# Substitutions at a nanobody interface with DinB

A largely helical surface on which charged, polar and aliphatic side chains lie close together poses a difficult chemical problem: a binder must cover the nonpolar groups without stripping water from charges it cannot pair. Here that surface belongs to the putative damage-inducible protein DinB from Bacillaceae, and the binder is a 125-residue nanobody. All structures and effects on binding are computed by a model, and none is measured.

Target sequence: MKQSAIGLVEYHCWATKKILSYLQVLPRNVLTLPINNVFPNIESVLVHMLAVDELWLERMKGNEQSEIEEKYGWPVKQFILAYDRFLEDLRNFVSHAGDVNAVVSYMNGKGEKGTNTILEIIYHIVNQGAYHRGNISVMLHQAGYDSIATDYIHFLKENE

Starting nanobody: QVQLQESGGGLVQAGGSLRLSCAASGRTSSILAMGWFRQAPGKEREFVATINLIGGNTYYTDSVKGRFTISRDNAKNTVYLQMNSLKPDDTAVYYCAASEFAVDDEEMAALFKYWGQGTQVTVSS

Computed backbone of the complex, before any changes:
Amino acid sequence: MKQSAIGLVEYHCWATKKILSYLQVLPRNVLTLPINNVFPNIESVLVHMLAVDELWLERMKGNEQSEIEEKYGWPVKQFILAYDRFLEDLRNFVSHAGDVNAVVSYMNGKGEKGTNTILEIIYHIVNQGAYHRGNISVMLHQAGYDSIATDYIHFLKENE
Amino acid sequence: QVQLQESGGGLVQAGGSLRLSCAASGRTSSILAMGWFRQAPGKEREFVATINLIGGNTYYTDSVKGRFTISRDNAKNTVYLQMNSLKPDDTAVYYCAASEFAVDDEEMAALFKYWGQGTQVTVSS
């Protein structure tokens, strides 16, 4: 189970670095272009992704009262610097975890107590990352840009 | 495990030219930027030039603009630094570096996690 969790985290790292690097080479106004989507623009997807990722890592570390902290107005390079730090912390956490079936307790935004295993939270981080990269890929196409492939099988082939 | 190997350093007279090469090997598929840094005796290592392997954008420190050109081959496993109009102040060990992120300036230098051994460039007056 721990080796599978490490592999999922490595996938999340690879995919996140790739999509952010692609956004870095596009015009800055791409982040704020209005898009007809659940999120109003690509910036709001990035803001949400980073905030939720940071929240879940803090919860796994035992910070039950952690809250979502969303930060707007950043250029892509600021998201890259924050994600470099987050991804290293996530990788270190999973590598040093004693038991990925250990239960984590946290308080949700409604003040309700939640419990999940470390492994379940890692599945959530990785799956939610894929979901939002899918949103970004559609938004890029709607804005007239190519998307890039970040699905799991491409990760496996590139890292053979 | 990305390995970087520099070549092309040496001794040259002021006003001369050198071309540095950096070959990348190992797990290079995740590398999205490569670049050159330099360290003169008694000074901190400084950013010289980068090229993004996604998008192809290049960036230079001010002191080398117009004199140095970074480029890559079509396979993107090798980058070059063409150094023209060399000055004694260009004397340094030049390091090749690689990043798994695209980069656009010296503020992103911390993202370079892979480093070569360095090659000496000496510019005599």
């Amino acid at each position: 189970m721990k080796q599978s969790a490490i592999g999922l985290v490595e996938y999340h790292c690879w995919a996140t670095k790739k999509i952010l690097s692609y956004l870095q080479v596009l015009p800055r106004n791409v982040l704020t272009l209005p898009i007809n989507n659940v999120f109003p623009n690509i910036e709001s997807v990035l803001v949400h992704m980073l905030a939720v990722d940071e929240l879940w890592l803090e919860r796994m570390k035992g910070n039950e009262q952690s809250e979502i902290e969303e930060k707007y107005g950043w250029p892509v390079k600021q998201f890259i610097l924050a994600y470099d730090r987050f991804l290293e912390d996530l990788r270190n956490f999973v590598s040093h975890a004693g038991d990925v079936n250990a239960v984590v307790s946290y308080m949700n935004g409604k003040g309700e107590k939640g419990t999940n295993t470390i492994l379940e939270i890692i599945y959530h981080i990785v799956n939610q990352g894929a979901y939002h990269r899918g949103n970004i890929s559609v938004m890029l196409h709607q804005a007239g840009y190519d998307s890039i492939a970040t699905d799991y099988i491409h990760f496996l082939k590139e890292n053979e | 495990q990305v390995q970087l190997q520099e070549s092309g350093g040496g001794l040259v007279q002021a006003g001369g030219s050198l071309r540095l090469s950096c070959a990348a090997s190992g797990r290079t598929s995740s590398i999205l930027a490569m670049g050159w840094f330099r360290q003169a005796p008694g000074k901190e290592r400084e950013f010289v030039a980068t090229i993004n392997l996604i998008g192809g954008n290049t960036y230079y420190t001010d002191s080398v603009k117009g004199r140095f050109t970074i480029s890559r081959d079509n396979a993107k496993n090798t980058v070059y630094l063409q150094m023209n109009s060399l000055k004694p102040d260009d004397t340094a060990v030049y390091y090749c570096a690689a990043s798994e992120f695209a980069v656009d300036d010296e503020e992103m230098a911390a993202l370079f996690k892979y480093w070569g051994q360095g090659t000496q460039v000496t510019v005599s007056s």

Residues are numbered sequentially along each chain, without an antibody numbering scheme. Every substitution is in the nanobody and is made on the running best, which changes only when a variant scores above it.

## The CDR3 and CDR1 contacts

The first trial, Phe101Leu in CDR3, is predicted to be strongly deleterious. The original ring rests against the target's Lys17, Ile80 and Asp84. Leucine is also hydrophobic but lacks that broad, flat face, and the variant cannot be placed reliably on the target.

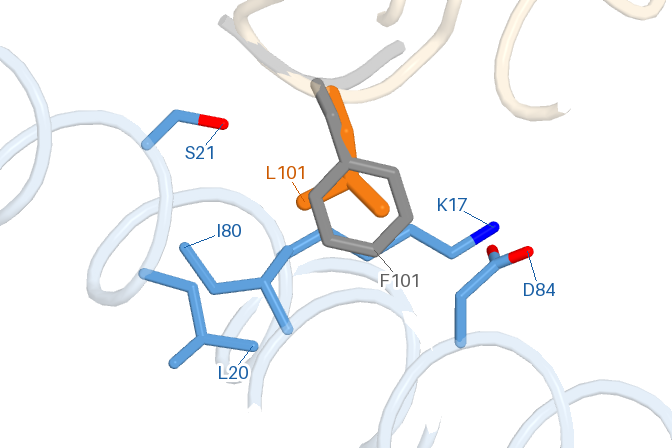
Phe101Leu near target Lys17, Ile80 and Asp84, with the old side chain gray, the new one orange and target residues blue. Each close-up shows one of several predicted models, with close polar atoms joined by dashes; only those that persist from model to model count as bonds in the text.

Together, Glu100Gly, Asp104Pro and Met108Val score far below the starting design. These CDR3 substitutions remove a salt bridge to target Lys17, a hydrogen bond to Gln24, and a long side chain lying against Lys77 and Ile80. Glycine and proline also alter backbone flexibility. No dependable complex emerges, and the loss cannot be assigned to one change.

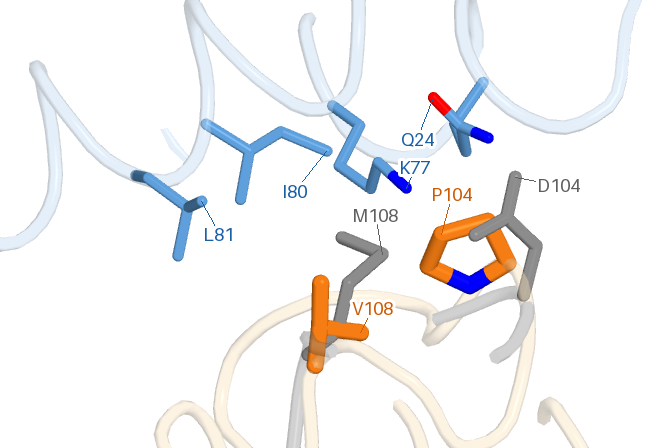
Met108Val and Asp104Pro with target Gln24, Lys77, Ile80 and Leu81.

Ser29Pro, in CDR1, is predicted to be neutral and is not retained. Proline still touches target Glu158 but cannot make serine's hydrogen bond to its backbone, suggesting that this bond contributes little.

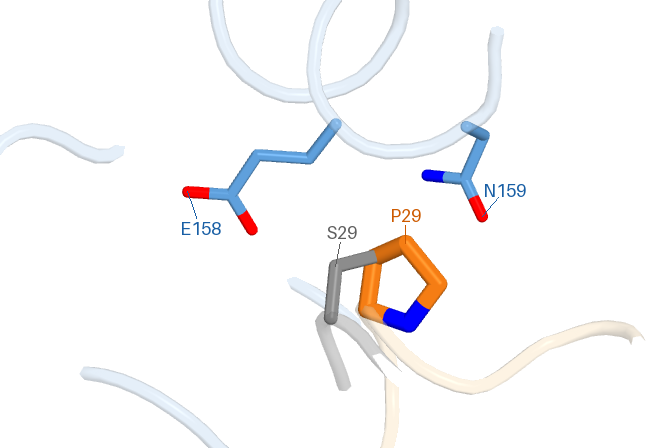
Ser29Pro beside target Glu158 and Asn159.

Phe101Gln is expected to reduce affinity sharply. A flexible polar amide replaces the ring against target Lys17, Ile80 and Asp84, and the binding geometry becomes uncertain, plausibly because nonpolar contact is lost.

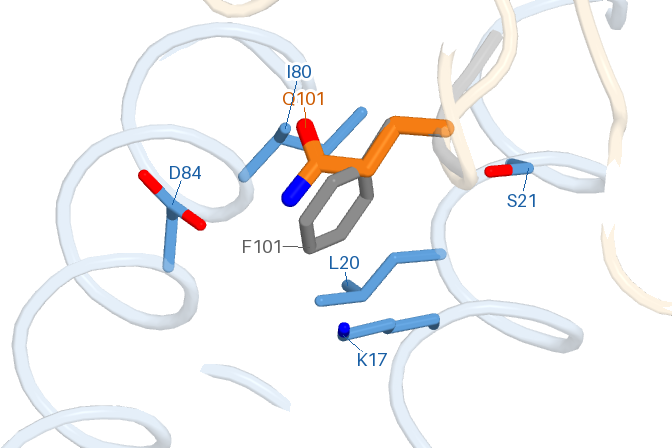
Phe101Gln, laid onto the earlier design's pose, near target Lys17, Ile80 and Asp84.

Asp104Val is predicted to be strongly beneficial and becomes the running best. The aspartate's hydrogen bond to target Gln24 gives way to packing against the same residue. A carboxylate is costly to desolvate, and a neutral partner may repay that cost poorly, whereas valine supplies contact without a charge.

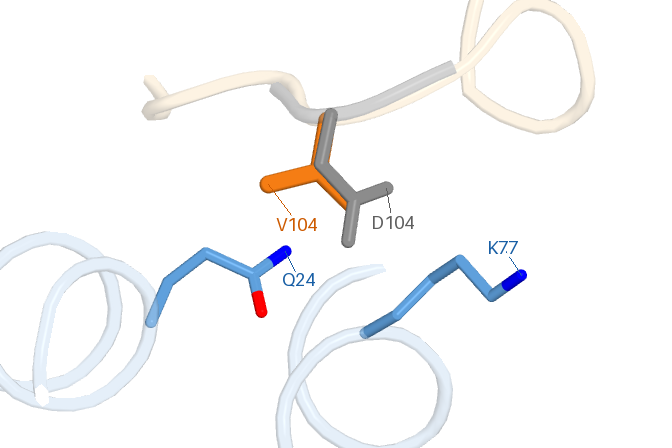
Asp104Val with target Gln24 and Lys77.

Tested with Val104 in place, Phe101Leu scores far below the running best. Leucine touches target Lys17 and Asp84, but both it and the binder's Leu111 lose Ile80. A new backbone hydrogen bond from the binder's Ala102 to Gln24 apparently does not compensate.

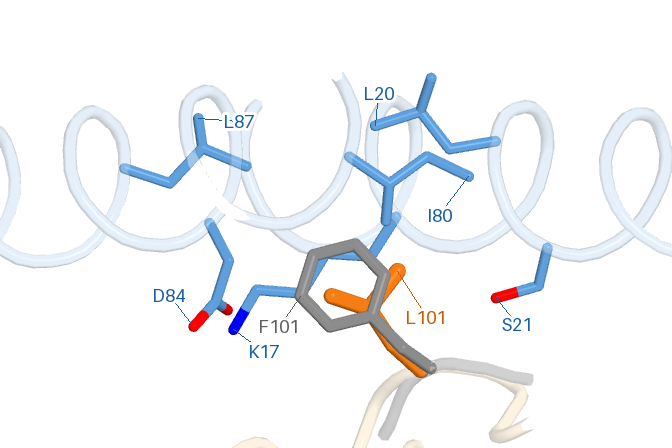
Phe101Leu among target Lys17, Ile80, Asp84 and Leu87.

## CDR2 and the surrounding loops

Asn52Tyr, in CDR2, is expected to enhance affinity and joins Val104 in the running best. Asparagine only grazes target Val25, whereas the larger ring lies against it, probably covering its nonpolar surface better. The binder's Asn57 also gains contact with Val25, and Met108 with Gln24, although Ile54 leaves Tyr22.

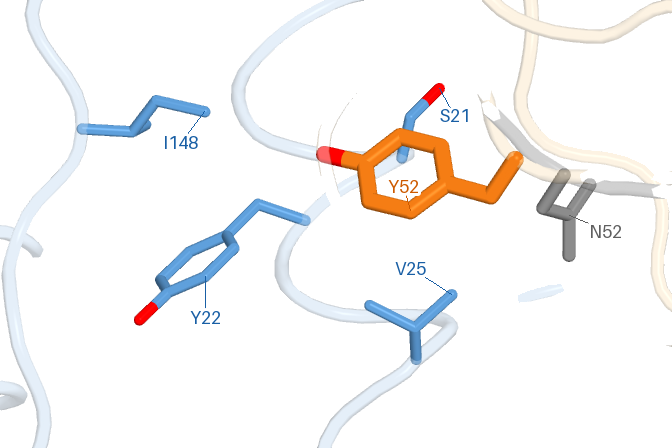
Asn52Tyr with target Ser21, Tyr22, Val25 and Ile148.

Asp105Ser, in CDR3, is predicted to be deleterious. Aspartate forms a salt bridge with target Lys77, while the short, neutral serine finds no lasting partner. Unlike the former Asp104, this carboxylate faces a complementary charge, which may explain its value.

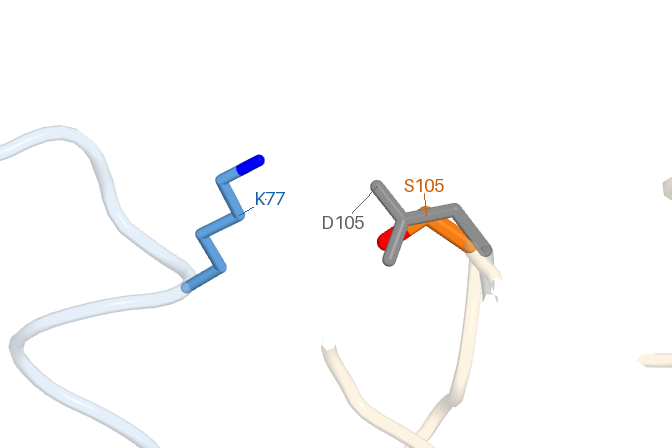
Asp105Ser opposite target Lys77.

A large predicted loss of affinity follows Leu32Phe in CDR1. Leucine lies against target Lys18; phenylalanine keeps that contact and adds Lys17. The contacts alone do not explain the loss, though a rigid ring may fit poorly beside these lysines.

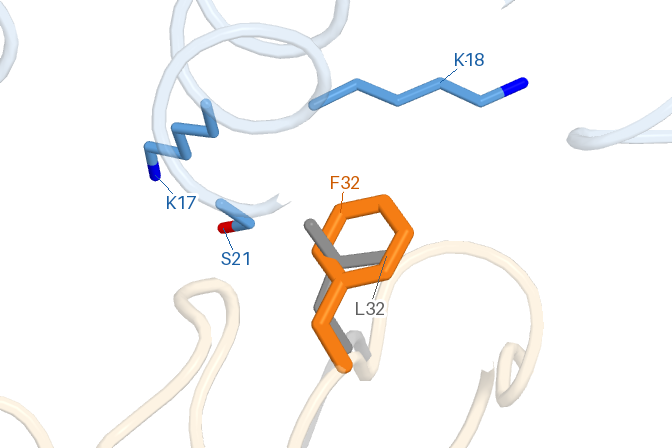
Leu32Phe with target Lys17, Lys18 and Ser21.

Phe101Tyr scores far below the running best. The ring retains target Lys17, Ile80 and Asp84 and adds a hydrogen bond to Asp84. In CDR1, however, Ser29 loses contacts with Glu158 and Asn159, Leu32 leaves Lys18, and Arg27 engages Asn159. Accommodating the hydroxyl may disturb the wider fit.

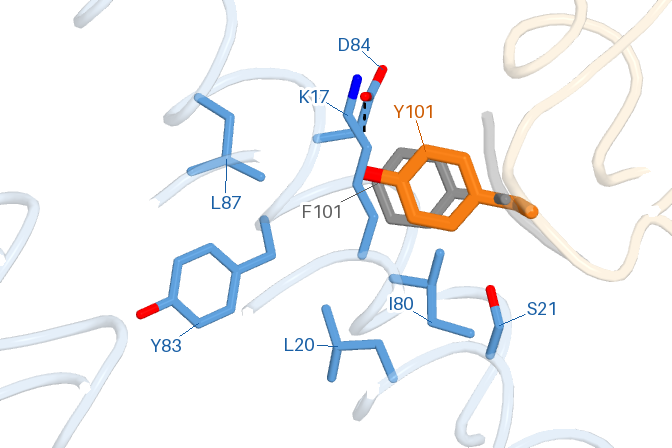
Phe101Tyr near target Lys17, Ile80, Tyr83 and Asp84.

The combination of Ser29Asn, Tyr52Asn and Ala102Leu is predicted to be strongly deleterious. Position 29 lets go of target Glu158 and Asn159, position 52 loses Val25, and position 102 moves its packing and backbone hydrogen bond from Ser21 to Gln24. The nanobody shifts on the target, losing contacts with Lys17 and Lys18 while gaining others. Removing Tyr52 probably contributes, but the effects are not separable.

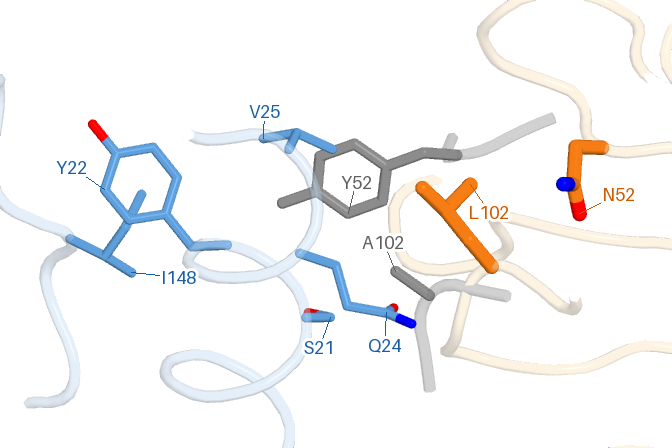
Ala102Leu and Tyr52Asn with target Ser21, Gln24 and Val25.

Tyr52Ile is expected to reduce affinity. Isoleucine still meets target Val25, but the binder's Met108 loses Gln24 and Leu111 loses Ile80. Hydrophobic contact with Val25 thus seems insufficient, and the ring may also help seat CDR3.

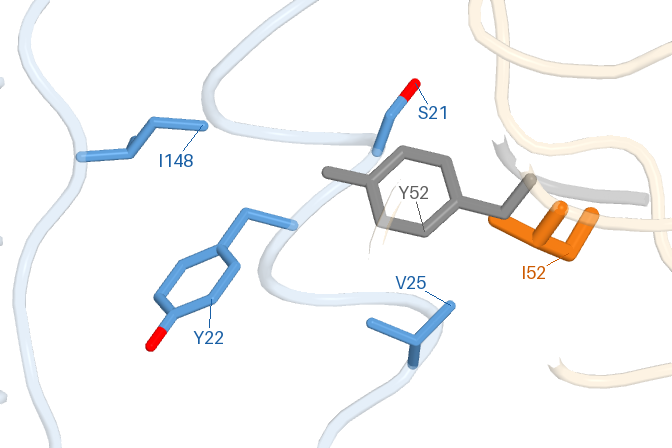
Tyr52Ile beside target Ser21, Tyr22 and Val25.

Asn57Tyr, Tyr59Val and Asp105Pro jointly score far below the running best and yield no credible placement. Beforehand, Asn57 in CDR2 rests on target Val25, Tyr59 only brushes it, and Asp105 pairs with Lys77. Losing that salt bridge is already predicted to be costly, but the share of the CDR2 changes is unknown.

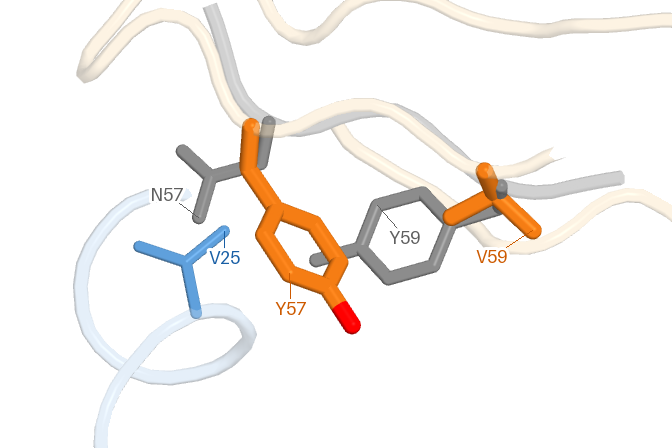
Asn57Tyr and Tyr59Val near target Val25.

## The face bearing Lys17, Lys77 and Asp84

Combining Asn57Ser, Glu100Asp and Phe101Leu is expected to reduce affinity greatly. Serine loses target Val25, leucine loses Ile80, and CDR1 gives up several contacts. Aspartate preserves the salt bridge to Lys17 but lies close to the like charge of Asp84. That repulsion may matter, although Phe101Leu alone produces large predicted losses.

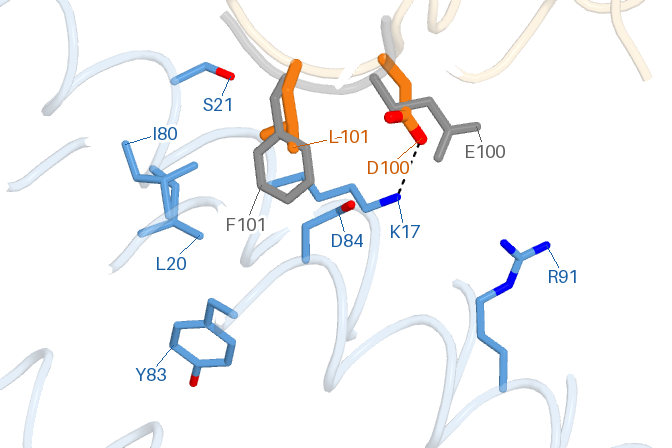
Phe101Leu and Glu100Asp with target Lys17, Ile80 and Asp84.

Phe101Thr is predicted to be deleterious. The small side chain touches target Lys17 and Ile80 but not Asp84, while the binder's Glu100 and Met108 lose packing against Lys17 and Gln24, respectively. The contacts do not show why the penalty is milder than for leucine.

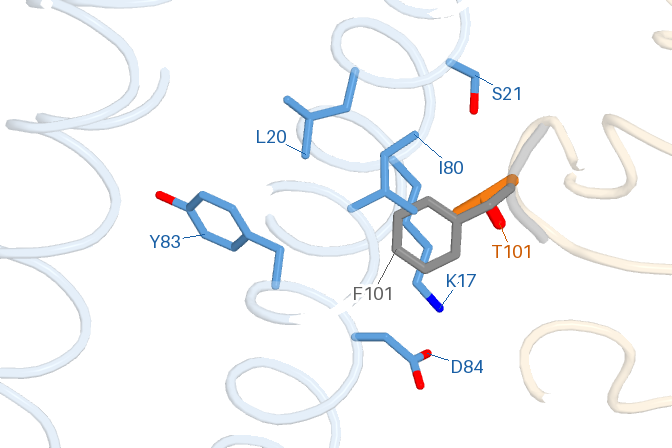
Phe101Thr near target Lys17, Ile80 and Asp84.

Phe101Leu, now alone on the design carrying Tyr52 and Val104, scores far below it. Leucine keeps phenylalanine's partners this time, yet the binder's Ser29 loses its hydrogen bond to target Asn159, Leu32 leaves Lys18, and Glu100 no longer lies against Lys17. Touching the same residues evidently need not reproduce the same fit.

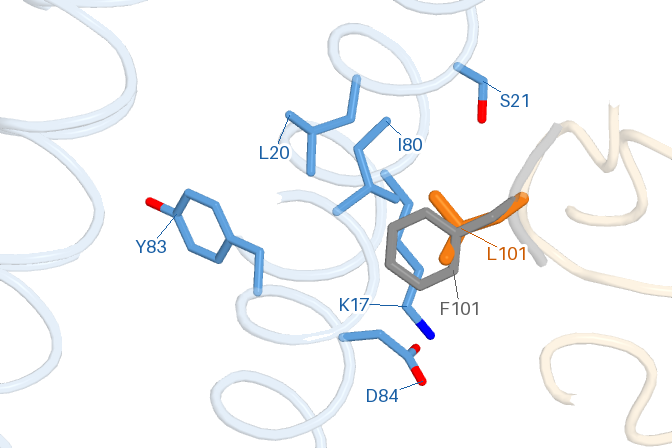
Phe101Leu with target Lys17, Leu20, Ile80 and Asp84.

For Glu107Trp, in CDR3, the predicted effect is strongly deleterious. Glutamate forms a salt bridge with target Lys77, which the indole scarcely reaches. As at position 105, the result suggests that this lysine favors an acidic partner.

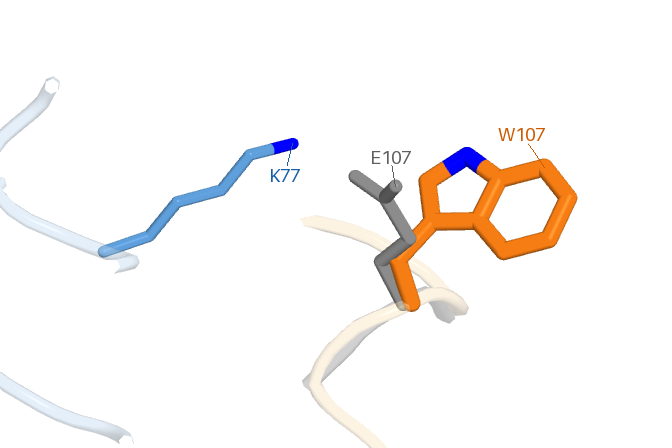
Glu107Trp opposite target Lys77.

Leu32Asn, Ser99Ala and Phe101Trp together are expected to enhance affinity, and all are carried forward. Asn32 replaces packing on target Lys18 with a hydrogen bond and touches Ser21; position 99 has no stable target contact before or after. Trp101 keeps the old ring's partners, extends to Leu20, Tyr83 and Leu87, and hydrogen-bonds to Asp84. Elsewhere the binder's Tyr52 gains Ser21, Leu111 loses Ile80, and Lys113 approaches the like-charged Arg91. The indole's wider reach is a plausible source of the gain, but no variant isolates it.

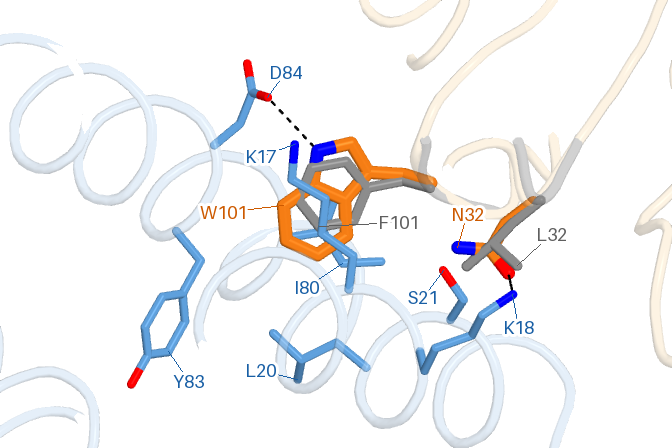
Phe101Trp and Leu32Asn with target Lys17, Lys18, Leu20, Ile80, Tyr83 and Asp84.

## The assembled interface

The best design overall carries Leu32Asn, Asn52Tyr, Ser99Ala, Phe101Trp and Asp104Val. It scores far above the starting nanobody, and its interface is predicted with confidence.

Final nanobody: QVQLQESGGGLVQAGGSLRLSCAASGRTSSINAMGWFRQAPGKEREFVATIYLIGGNTYYTDSVKGRFTISRDNAKNTVYLQMNSLKPDDTAVYYCAAAEWAVVDEEMAALFKYWGQGTQVTVSS

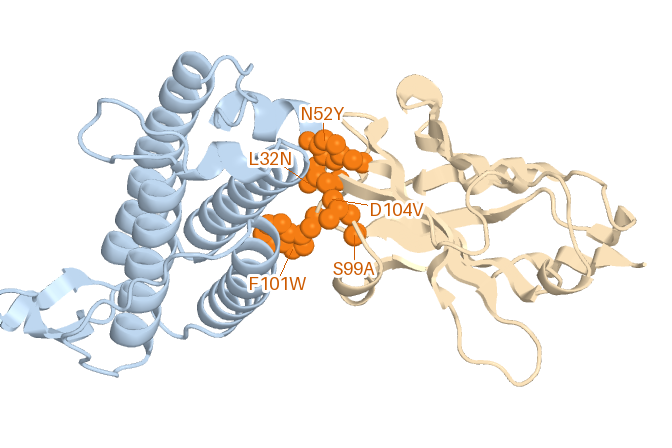
The final complex, with the target pale blue, the binder pale orange and side chains that differ from the start as orange spheres.

The predictions favor a binder centered on position 101, against target Lys17, Ile80 and Asp84, with phenylalanine there or tryptophan in the combination tested. Leucine, glutamine, threonine and even tyrosine are disfavored, so neither aromaticity nor a hydrogen bond to Asp84 suffices. Around this center, they favor valine over aspartate at 104 against Gln24, tyrosine at 52 over Val25, and acids at 105 and 107 facing Lys77. Glu100 pairs with Lys17 and Met108 covers Ile80, though neither is varied alone.

Beside Lys18, position 32 accommodates leucine or, in the final combination, asparagine, while position 29 tolerates proline. The changes to avoid, on these predictions, are phenylalanine at 32, removal of either acid facing Lys77, and substitutions that keep a local contact while unsettling the neighboring loops.